Engineer: The site on UDP-glucose 4-epimerase from Methanohalophilus mixes aromatic rings and aliphatic side chains with charged and polar groups. How does a small helical binder cover the greasy parts without burying a charge that has no partner?

The target sequence is MRNLLEGEHTYFTGCNRFIPTCVGNSHANNLHHRRTHLKRFVYFSSAAIYGDTLHTPIDENHPTQPLSPYGVSKLAGEQYALMYHRAFGLPVAVLRPFNIYSPRQDPSNPYSGVITKFIERAKAGQSPVIFGDGEQTRDFISVHDIVDLVELLVEKDAAIGRVFNAGTGTQTAVNRLAEIVLEVFGSDLALEYREARTGDIRHSVADISAAKTLGFVPQVSLEEGLAEFAGE

The starting 87-residue minibinder is MAAKLRVTKEQARFLRRYRKAHRKASKKFIEALKRLLAEYVEEKAGGDEEAKEELEEEAEEVTDAYKEVFETEDALIKAVLEAYDDQ

Modelled complex:
């Protein structure tokens, strides 16, 4: 997946990135020849580190018991990033994205694939396929809102050394997701159901109270964000 | 006021040496892991092409997880060293 942010100072798509100091400077500050330094190292962790949900909404103090090599790797990287902050003073902020969606989805997220699959089937004139009863819920966050939160993590010193869920705080049933996709593509098709998959998490929704302390407010509704896919 | 980078000259020297060794060891580890997993996939699939494809996807997930950890630490060391050099 291509980088979701254009520019030399910010990259993501499940990759670790550091952000050089120029993001926080205005044009007027540059006219005063202000020197800049490393402003932030933003580590992209994942909600996959939480594993089985013990309570919802999931806050950042929820136990971390990943159920996949991907989740283990993200937890390990998060621990390294926070250790380098404590040991060396590196200005680290940690992002824990829930289900990011964009026109070009990252296939590494278990439920980022469900939107992609639903859209591809809708484009092909086929019914969305739901595993289970479809009442399982997820927190789907637009890549545009992820970008907004990353900018806050870079600009706000209060983010240094802290961990932030990146979600909307809104539960969306997979049934409702399928309905929105069909509506966006103008389809009358019925939903298809198959046996539930072993190990699927029933409900996953972010507590975003920590991100809200930085001024984060999700701006993109699922309906608005999915309409972008149809405009391709 | 703002968090200050706390890296001594000796720590920076250590991190440069460590990074070089870490990159070399990480590359060798990934190469060996891929060979081991490829052997396992062939043996376990037993000529079944669908089973082989599924096992290859699982093997890639394992390999990618190790790469994520190694690349994460390399990026962190790089960031510390660049900040130190800019002081």
């Amino acid at each position: 997946m291509r980088n979701l942010l254009e520019g030399e100072h910010t990259y993501f798509t499940g990759c670790n990135r550091f952000i050089p100091t120029c993001v926080g400077n205005s044009h007027a500050n540059n006219l005063h020849h202000r020197r800049t330094h490393l402003k932030r190292f933003v580590y992209f962790s994942s909600a996959a580190i939480y594993g089985d949900t013990l309570h919802t909404p999931i806050d950042e103090n929820h136990p971390t018991q990943p159920l996949s090599p991907y989740g283990v790797s993200k937890l390990a990287g998060e621990q390294y990033a926070l250790m380098y902050h404590r040991a060396f003073g590196l200005p680290v902020a940690v992002l824990r994205p829930f289900n990011i969606y964009s026109p070009r989805q990252d296939p590494s997220n278990p439920y980022s694939g469900v939107i992609t699959k639903f859209i591809e089937r809708a484009k092909a004139g086929q019914s969305p396929v739901i595993f289970g009863d479809g009442e399982q819920t997820r927190d789907f966050i637009s890549v545009h809102d992820i970008v907004d939160l990353v900018e806050l993590l870079v600009e706000k010193d209060a983010a240094i050394g802290r961990v932030f869920n990146a979600g909307t705080g809104t539960q969306t049933a997979v049934n409702r997701l399928a309905e929105i996709v069909l509506e966006v593509f103008g389809s009358d098709l019925a939903l298809e159901y198959r046996e539930a998959r072993t190990g699927d998490i029933r409900h996953s929704v972010a507590d975003i109270s920590a991100a809200k302390t930085l001024g984060f407010v999700p701006q993109v509704s699922l309906e608005e964000g999915l309409a972008e896919f149809a405009g391709e | 006021m703002a968090a200050k980078l706390r890296v001594t000259k000796e720590q920076a020297r250590f991190l440069r040496r460590y990074r070089k060794a870490h990159r070399k060891a990480s590359k060798k580890f990934i190469e060996a892991l891929k060979r081991l997993l490829a052997e396992y996939v062939e043996e376990k699939a037993g000529g079944d092409e669908e089973a082989k494809e599924e096992l290859e996807e699982e093997a890639e997930e394992v390999t990618d997880a190790y790469k994520e950890v190694f690349e994460t630490e390399d990026a962190l060391i790089k960031a510390v060293l660049e900040a130190y050099d800019d002081q």

Analyst: The binder lays its second helix across the site, while its N-terminal loop and first helix meet target Phe88. All structures and binding effects here come from prediction, with no laboratory measurement behind them.

Engineer: Each step modifies the incumbent, the best binder so far. What does Ala3Phe + Thr8Ser + Glu57Ala do?

Analyst: It is predicted to strengthen binding and becomes the incumbent. In the binder's loop, Ala3 only grazes target Gly89, whereas Phe3 rests against target Leu38 and Pro91, nonpolar partners that suit a ring. Binder Arg6 also gains packing with target Phe88. Positions 8 and 57 make no lasting contact before or after, so Phe3 is the likeliest contributor, though it is not isolated here.

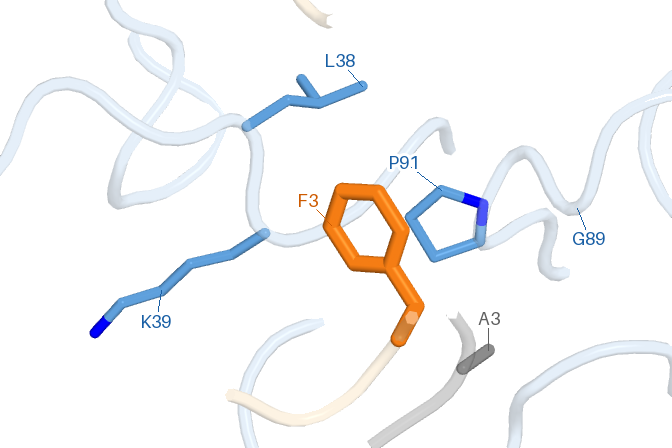
Ala3Phe near target Leu38, Lys39, Gly89 and Pro91, with the old side chain gray, the new one orange and target residues blue. In every panel, a dashed line is a polar contact in that particular model; the description keeps to bonds found in a majority of the models.

Engineer: And Met1Pro, at the tip of that loop?

Analyst: Predicted binding is stronger, and Pro1 is carried forward. Met1 lies against target His37, while proline has no persistent partner, so the contacts do not explain the gain.

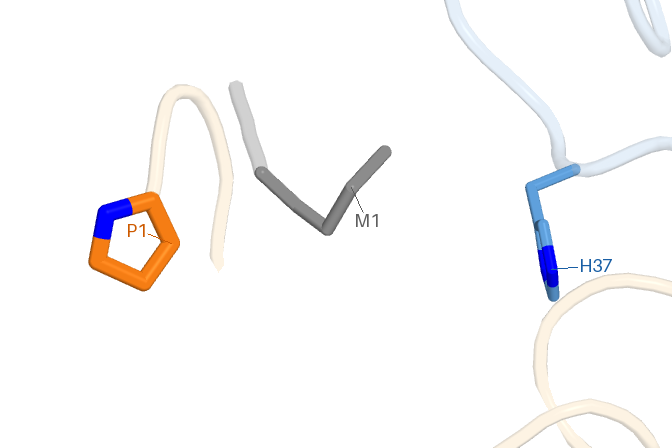
Met1Pro beside target His37.

Engineer: What about Phe3Gly + Glu73Phe?

Analyst: The variant is predicted to bind much more weakly, with no reliable placement on the target. Glycine removes the ring that covers target Leu38 and Pro91. On the second helix, phenylalanine replaces a glutamate that touches target Tyr80 and hydrogen-bonds to target Tyr84. Either change could be responsible, and neither is kept.

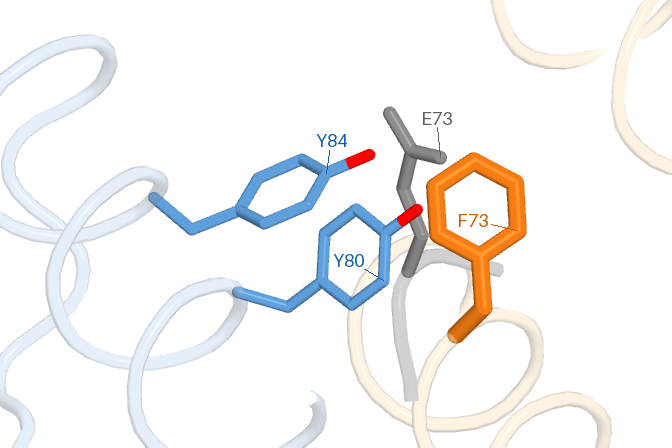
Glu73Phe with target Tyr80 and Tyr84.

Engineer: How does Arg6Trp + Leu15Trp fare?

Analyst: Predicted binding is far weaker, and the incumbent stays. Binder Arg6 hydrogen-bonds to the backbone of target His85, Arg86 and Phe88, and both it and Leu15, on the first helix, lean on the Phe88 ring. Two tryptophans may crowd that spot, but the variant's position is too uncertain to tell.

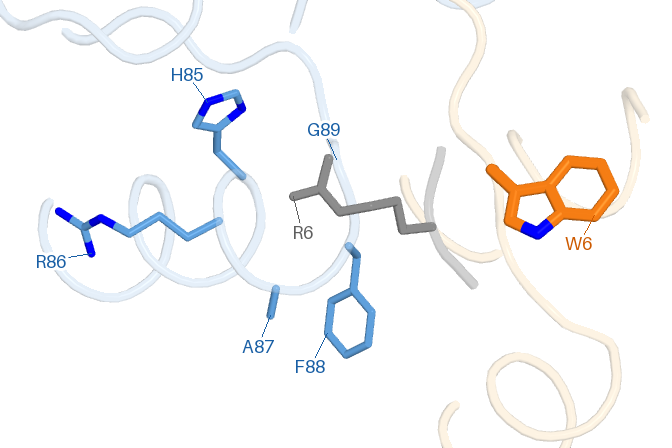
Arg6Trp overlaid on the incumbent's pose, near target His85, Arg86, Phe88 and Gly89.

Engineer: What happens with Lys4Tyr + Glu68Lys + Glu82Phe?

Analyst: These are predicted to weaken binding sharply, leaving no dependable pose, and are dropped. Loop residue Lys4 only brushes the target. Binder Glu68 forms a salt bridge with target Lys74, so a lysine there could bring repulsion, and phenylalanine cannot reproduce Glu82's hydrogen bond to target Tyr11. Their separate effects are unknown.

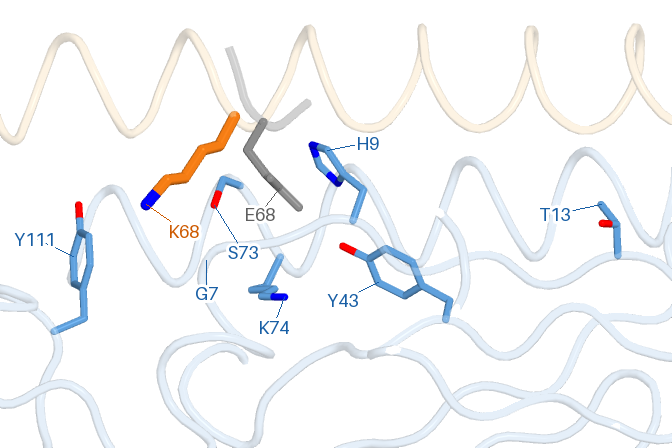
Glu68Lys amid target residues including Tyr43, Ser73 and Lys74.

Engineer: And shortening two side chains on the second helix, with Val80Ala + Glu82Asp?

Analyst: Predicted binding is weaker, so both are set aside. Binder Val80 touches target Tyr84, Phe88 and Leu90, but alanine reaches only Tyr84. Asp82 preserves the hydrogen bond to target Tyr11. Binder Leu15 loses target Phe88 and binder Glu73 loses target Tyr84, despite a new salt bridge from binder Asp86 to target Arg35. Thinner hydrophobic packing is a plausible cause.

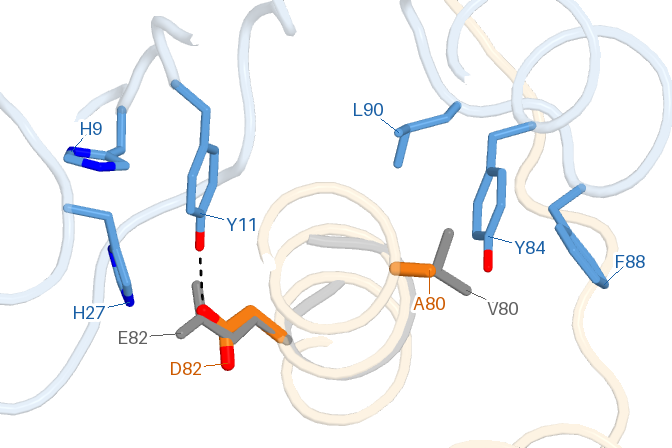
Val80Ala + Glu82Asp with target His9, Tyr11, Tyr84, Phe88 and Leu90.

Engineer: What does Leu76Met + Ala79Arg + Glu82Arg give?

Analyst: Much weaker predicted binding, without a trustworthy pose, so the incumbent holds. Binder Leu76 nestles among target Phe41, Tyr80, Ala81 and Tyr84, and binder Ala79 fits against target Tyr11, Phe41 and Leu90. A long, charged arginine seems ill suited to Ala79's nonpolar niche, but the more flexible Met76 and the charge reversal at 82 may also matter.

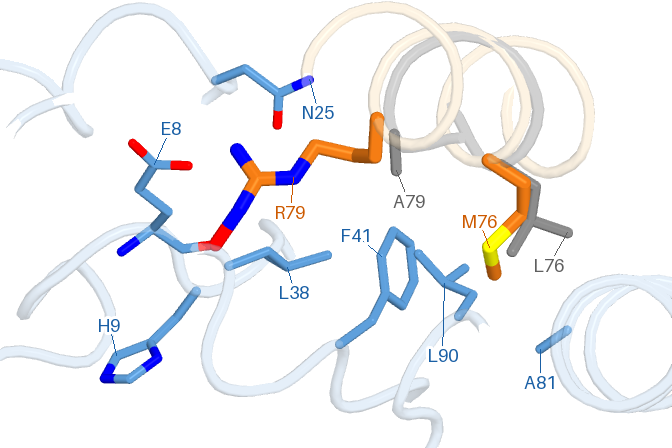
Leu76Met + Ala79Arg near target Leu38, Phe41, Ala81 and Leu90.

Engineer: How about Val62Pro + Ala65Lys + Glu73Thr?

Analyst: This combination is predicted to weaken binding greatly and is not retained. No convincing complex emerges. Binder Val62 skims target Pro69 and Ala65 sits against it. Proline may disrupt the helix, lysine may be too long for that fit, and threonine replaces the glutamate bonded to target Tyr84. The loss cannot be assigned to just one.

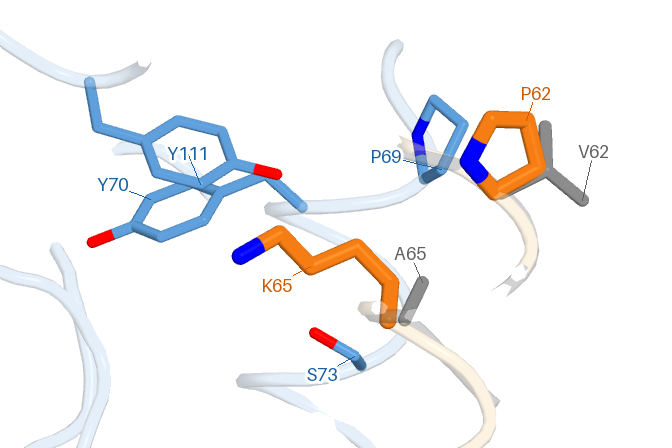
Val62Pro + Ala65Lys near target Pro69, Tyr70, Ser73 and Tyr111.

Engineer: What about Arg6Gln + Ala75Asn?

Analyst: The pair is predicted to bind more weakly and is left behind. Binder Gln6 retains packing and the backbone-to-backbone hydrogen bond with target Phe88, but loses arginine's bonds to the backbone of target His85 and Arg86. Asn75, on the second helix, still touches target Phe41 and adds a hydrogen bond to target Thr13. That may not repay the loss of arginine's long reach.

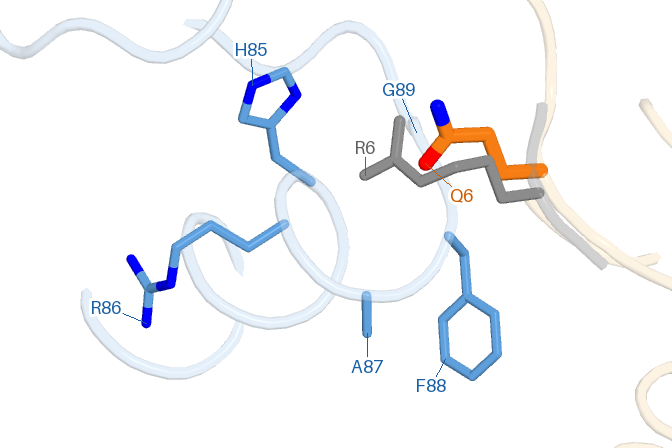
Arg6Gln beside target His85, Arg86, Ala87, Phe88 and Gly89.

Engineer: And Phe3Asp alone?

Analyst: Predicted binding weakens, so Phe3 stays. Aspartate makes no stable contact where the ring covers target Leu38 and Pro91. Binder Arg6 also loses its bond to target His85 and its packing on target Phe88. This single substitution suggests that the ring both covers a nonpolar patch and steadies the loop.

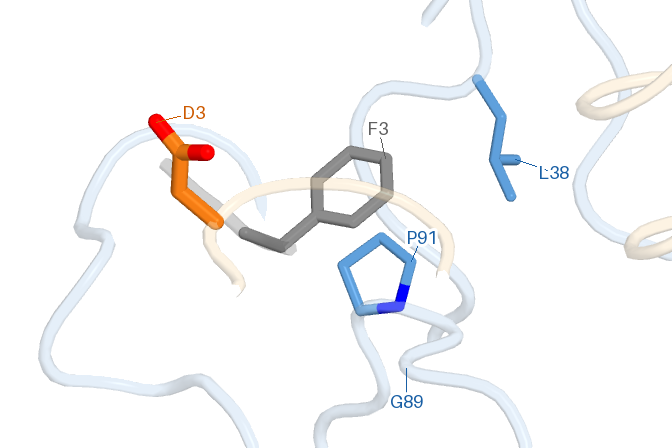
Phe3Asp near target Leu38, Gly89 and Pro91.

Engineer: What comes of Ala57Asn + Glu68Gln + Val80Ile?

Analyst: They are predicted to weaken binding, and none is kept. Binder position 57 remains out of contact. Gln68 trades the salt bridge with target Lys74 for a hydrogen bond to target Ser73, and Ile80 keeps valine's partners. Binder Gln11 gains target Phe88, but Ala79 loses target Tyr11 and Leu90, and Glu82 loses its bond to that tyrosine. The larger isoleucine may nudge this end of the helix, though it is not tested alone.

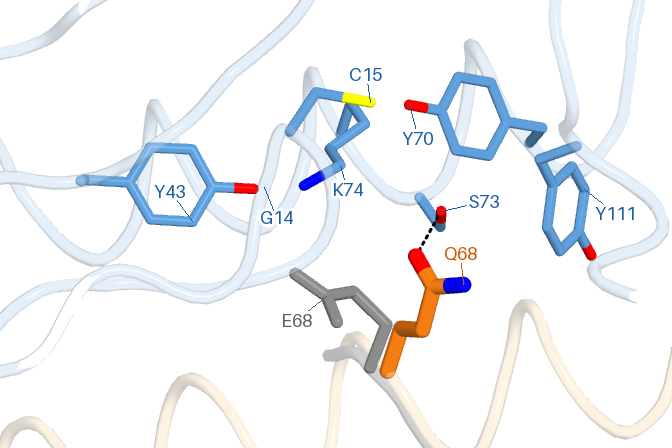
Glu68Gln with target residues including Tyr43, Ser73 and Lys74.

Engineer: How does Val62Ile + Glu73Val compare?

Analyst: It is predicted to bind more tightly and becomes the incumbent. Binder Ile62 has no regular contact, losing valine's faint touch on target Pro69. Val73 keeps packing against target Tyr80 but gives up Tyr84, hydrogen bond included, while binder Glu82 gains a bond to target His9. A small nonpolar group may sit beside the tyrosine more comfortably than a charge, although the two substitutions are not separated.

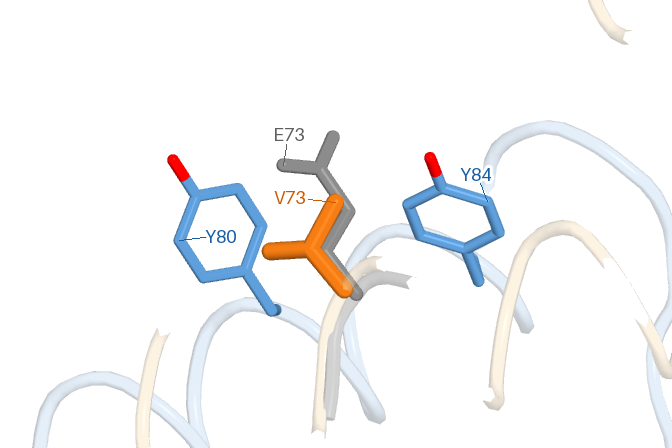
Glu73Val with target Tyr80 and Tyr84.

Engineer: What about Val80Trp?

Analyst: Predicted binding falls steeply, with no credible pose, and valine remains. It fits among target Tyr84, Phe88 and Leu90, where an indole probably lacks room. Together with the alanine and isoleucine variants, this suggests a narrow size preference.

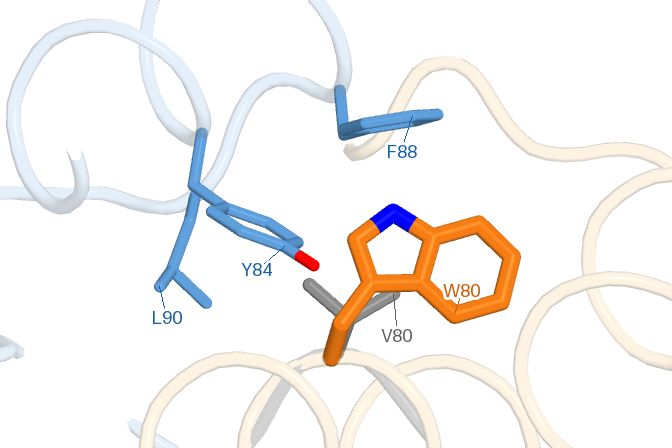
Val80Trp among target Tyr84, Phe88 and Leu90.

Engineer: And Leu76Ala?

Analyst: That is predicted to weaken binding greatly, so leucine stays. Alanine still touches target Phe41 and Tyr84 but no longer reaches Tyr80 or Ala81. Binder Arg6, Ala79 and Val80 also lose packing with target Phe88, Leu90 and Tyr84, respectively. Leu76 appears to fill a central hollow and seat the surrounding interface.

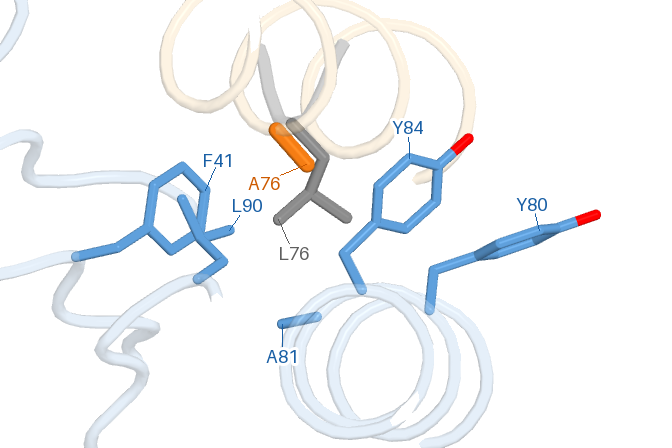
Leu76Ala with target Phe41, Tyr80, Ala81, Tyr84 and Leu90.

Engineer: What does Val69Phe do on the same helix?

Analyst: Predicted binding is essentially unchanged, and the incumbent stands. Valine touches target Ser73 and Tyr80, while the ring spreads over target Ala76, Gly77 and Tyr80. Binder Ala65 gains a backbone hydrogen bond to target Ser73. However, binder Glu68 shifts toward target Gly14, losing its bond to Tyr43 and packing with Ser73 and Lys74. Gains and losses seem to cancel.

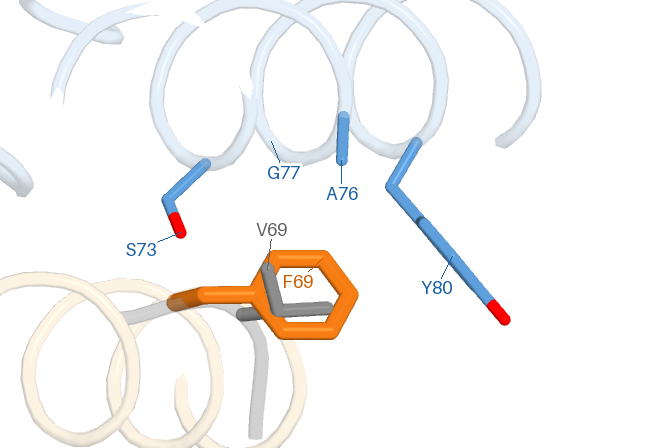
Val69Phe near target Ser73, Ala76, Gly77 and Tyr80.

Engineer: And Ala45Ser + Glu68Ser?

Analyst: Predicted binding stays about level, so neither is adopted. Binder position 45, on the first helix, has no settled contact either way. Ser68 merely grazes target Ser73, giving up the Lys74 salt bridge and Tyr43 hydrogen bond, and binder Glu82 loses target His9. The salt bridge thus looks dispensable, which cautions against blaming its loss for the earlier lysine and glutamine results.

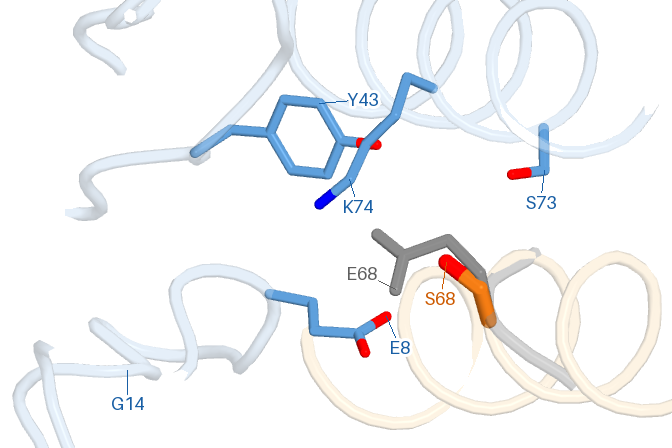
Glu68Ser with target Gly14, Tyr43, Ser73 and Lys74.

Engineer: What about Arg6His + Thr72Glu + Ala79Asp?

Analyst: The variant is predicted to bind far more weakly, has no well-defined pose and is not kept. Histidine lacks Arg6's reach toward the target backbone. Binder Thr72 lies close against target Tyr43 and Gly77, and Ala79 against target Tyr11, Phe41 and Leu90. Burying carboxylates there is probably costly, but the three effects cannot be untangled.

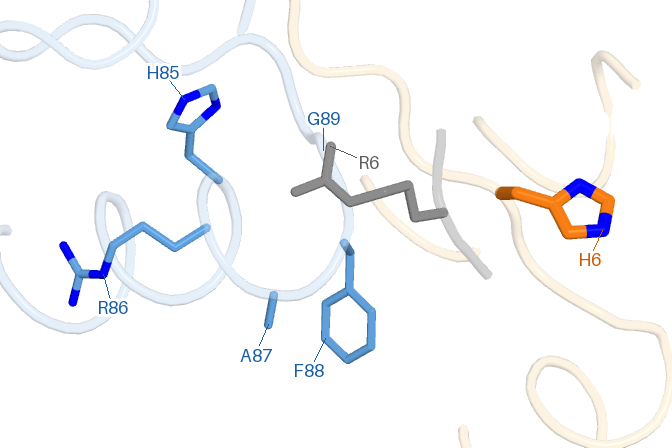
Arg6His overlaid on the incumbent's pose, near target His85, Arg86, Phe88 and Gly89.

Engineer: Which design is best overall?

Analyst: The one carrying Met1Pro + Ala3Phe + Thr8Ser + Glu57Ala + Val62Ile + Glu73Val. It is predicted to bind much more tightly than the start, with a confidently modelled interface.

Its sequence is PAFKLRVSKEQARFLRRYRKAHRKASKKFIEALKRLLAEYVEEKAGGDEEAKEELEAEAEEITDAYKEVFETVDALIKAVLEAYDDQ

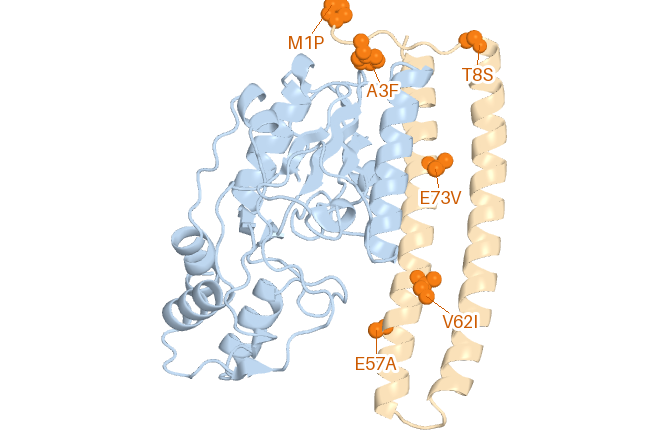
The final complex, with the target pale blue, the binder pale orange and side chains that differ from the start as orange spheres.

Engineer: So what does this target want from a binder?

Analyst: The predictions favor a helix with closely fitted nonpolar side chains. Binder position 76 wants leucine among target Phe41, Tyr80, Ala81 and Tyr84, and position 80 wants valine against target Tyr84, Phe88 and Leu90. In the loop, they favor phenylalanine at 3, over target Leu38 and Pro91, and arginine at 6, bonded to the target backbone.

On evidence from combined substitutions only, they also favor small, uncharged residues at binder positions 65, 72 and 79, valine at 73, and glutamate at 82 facing target His9 and Tyr11. Position 69 tolerates a ring, and 68 can do without its salt bridge. The changes to avoid are hollowing out 76, overfilling 80, putting an acid at 3 and, less certainly, pushing charges into the closely packed face.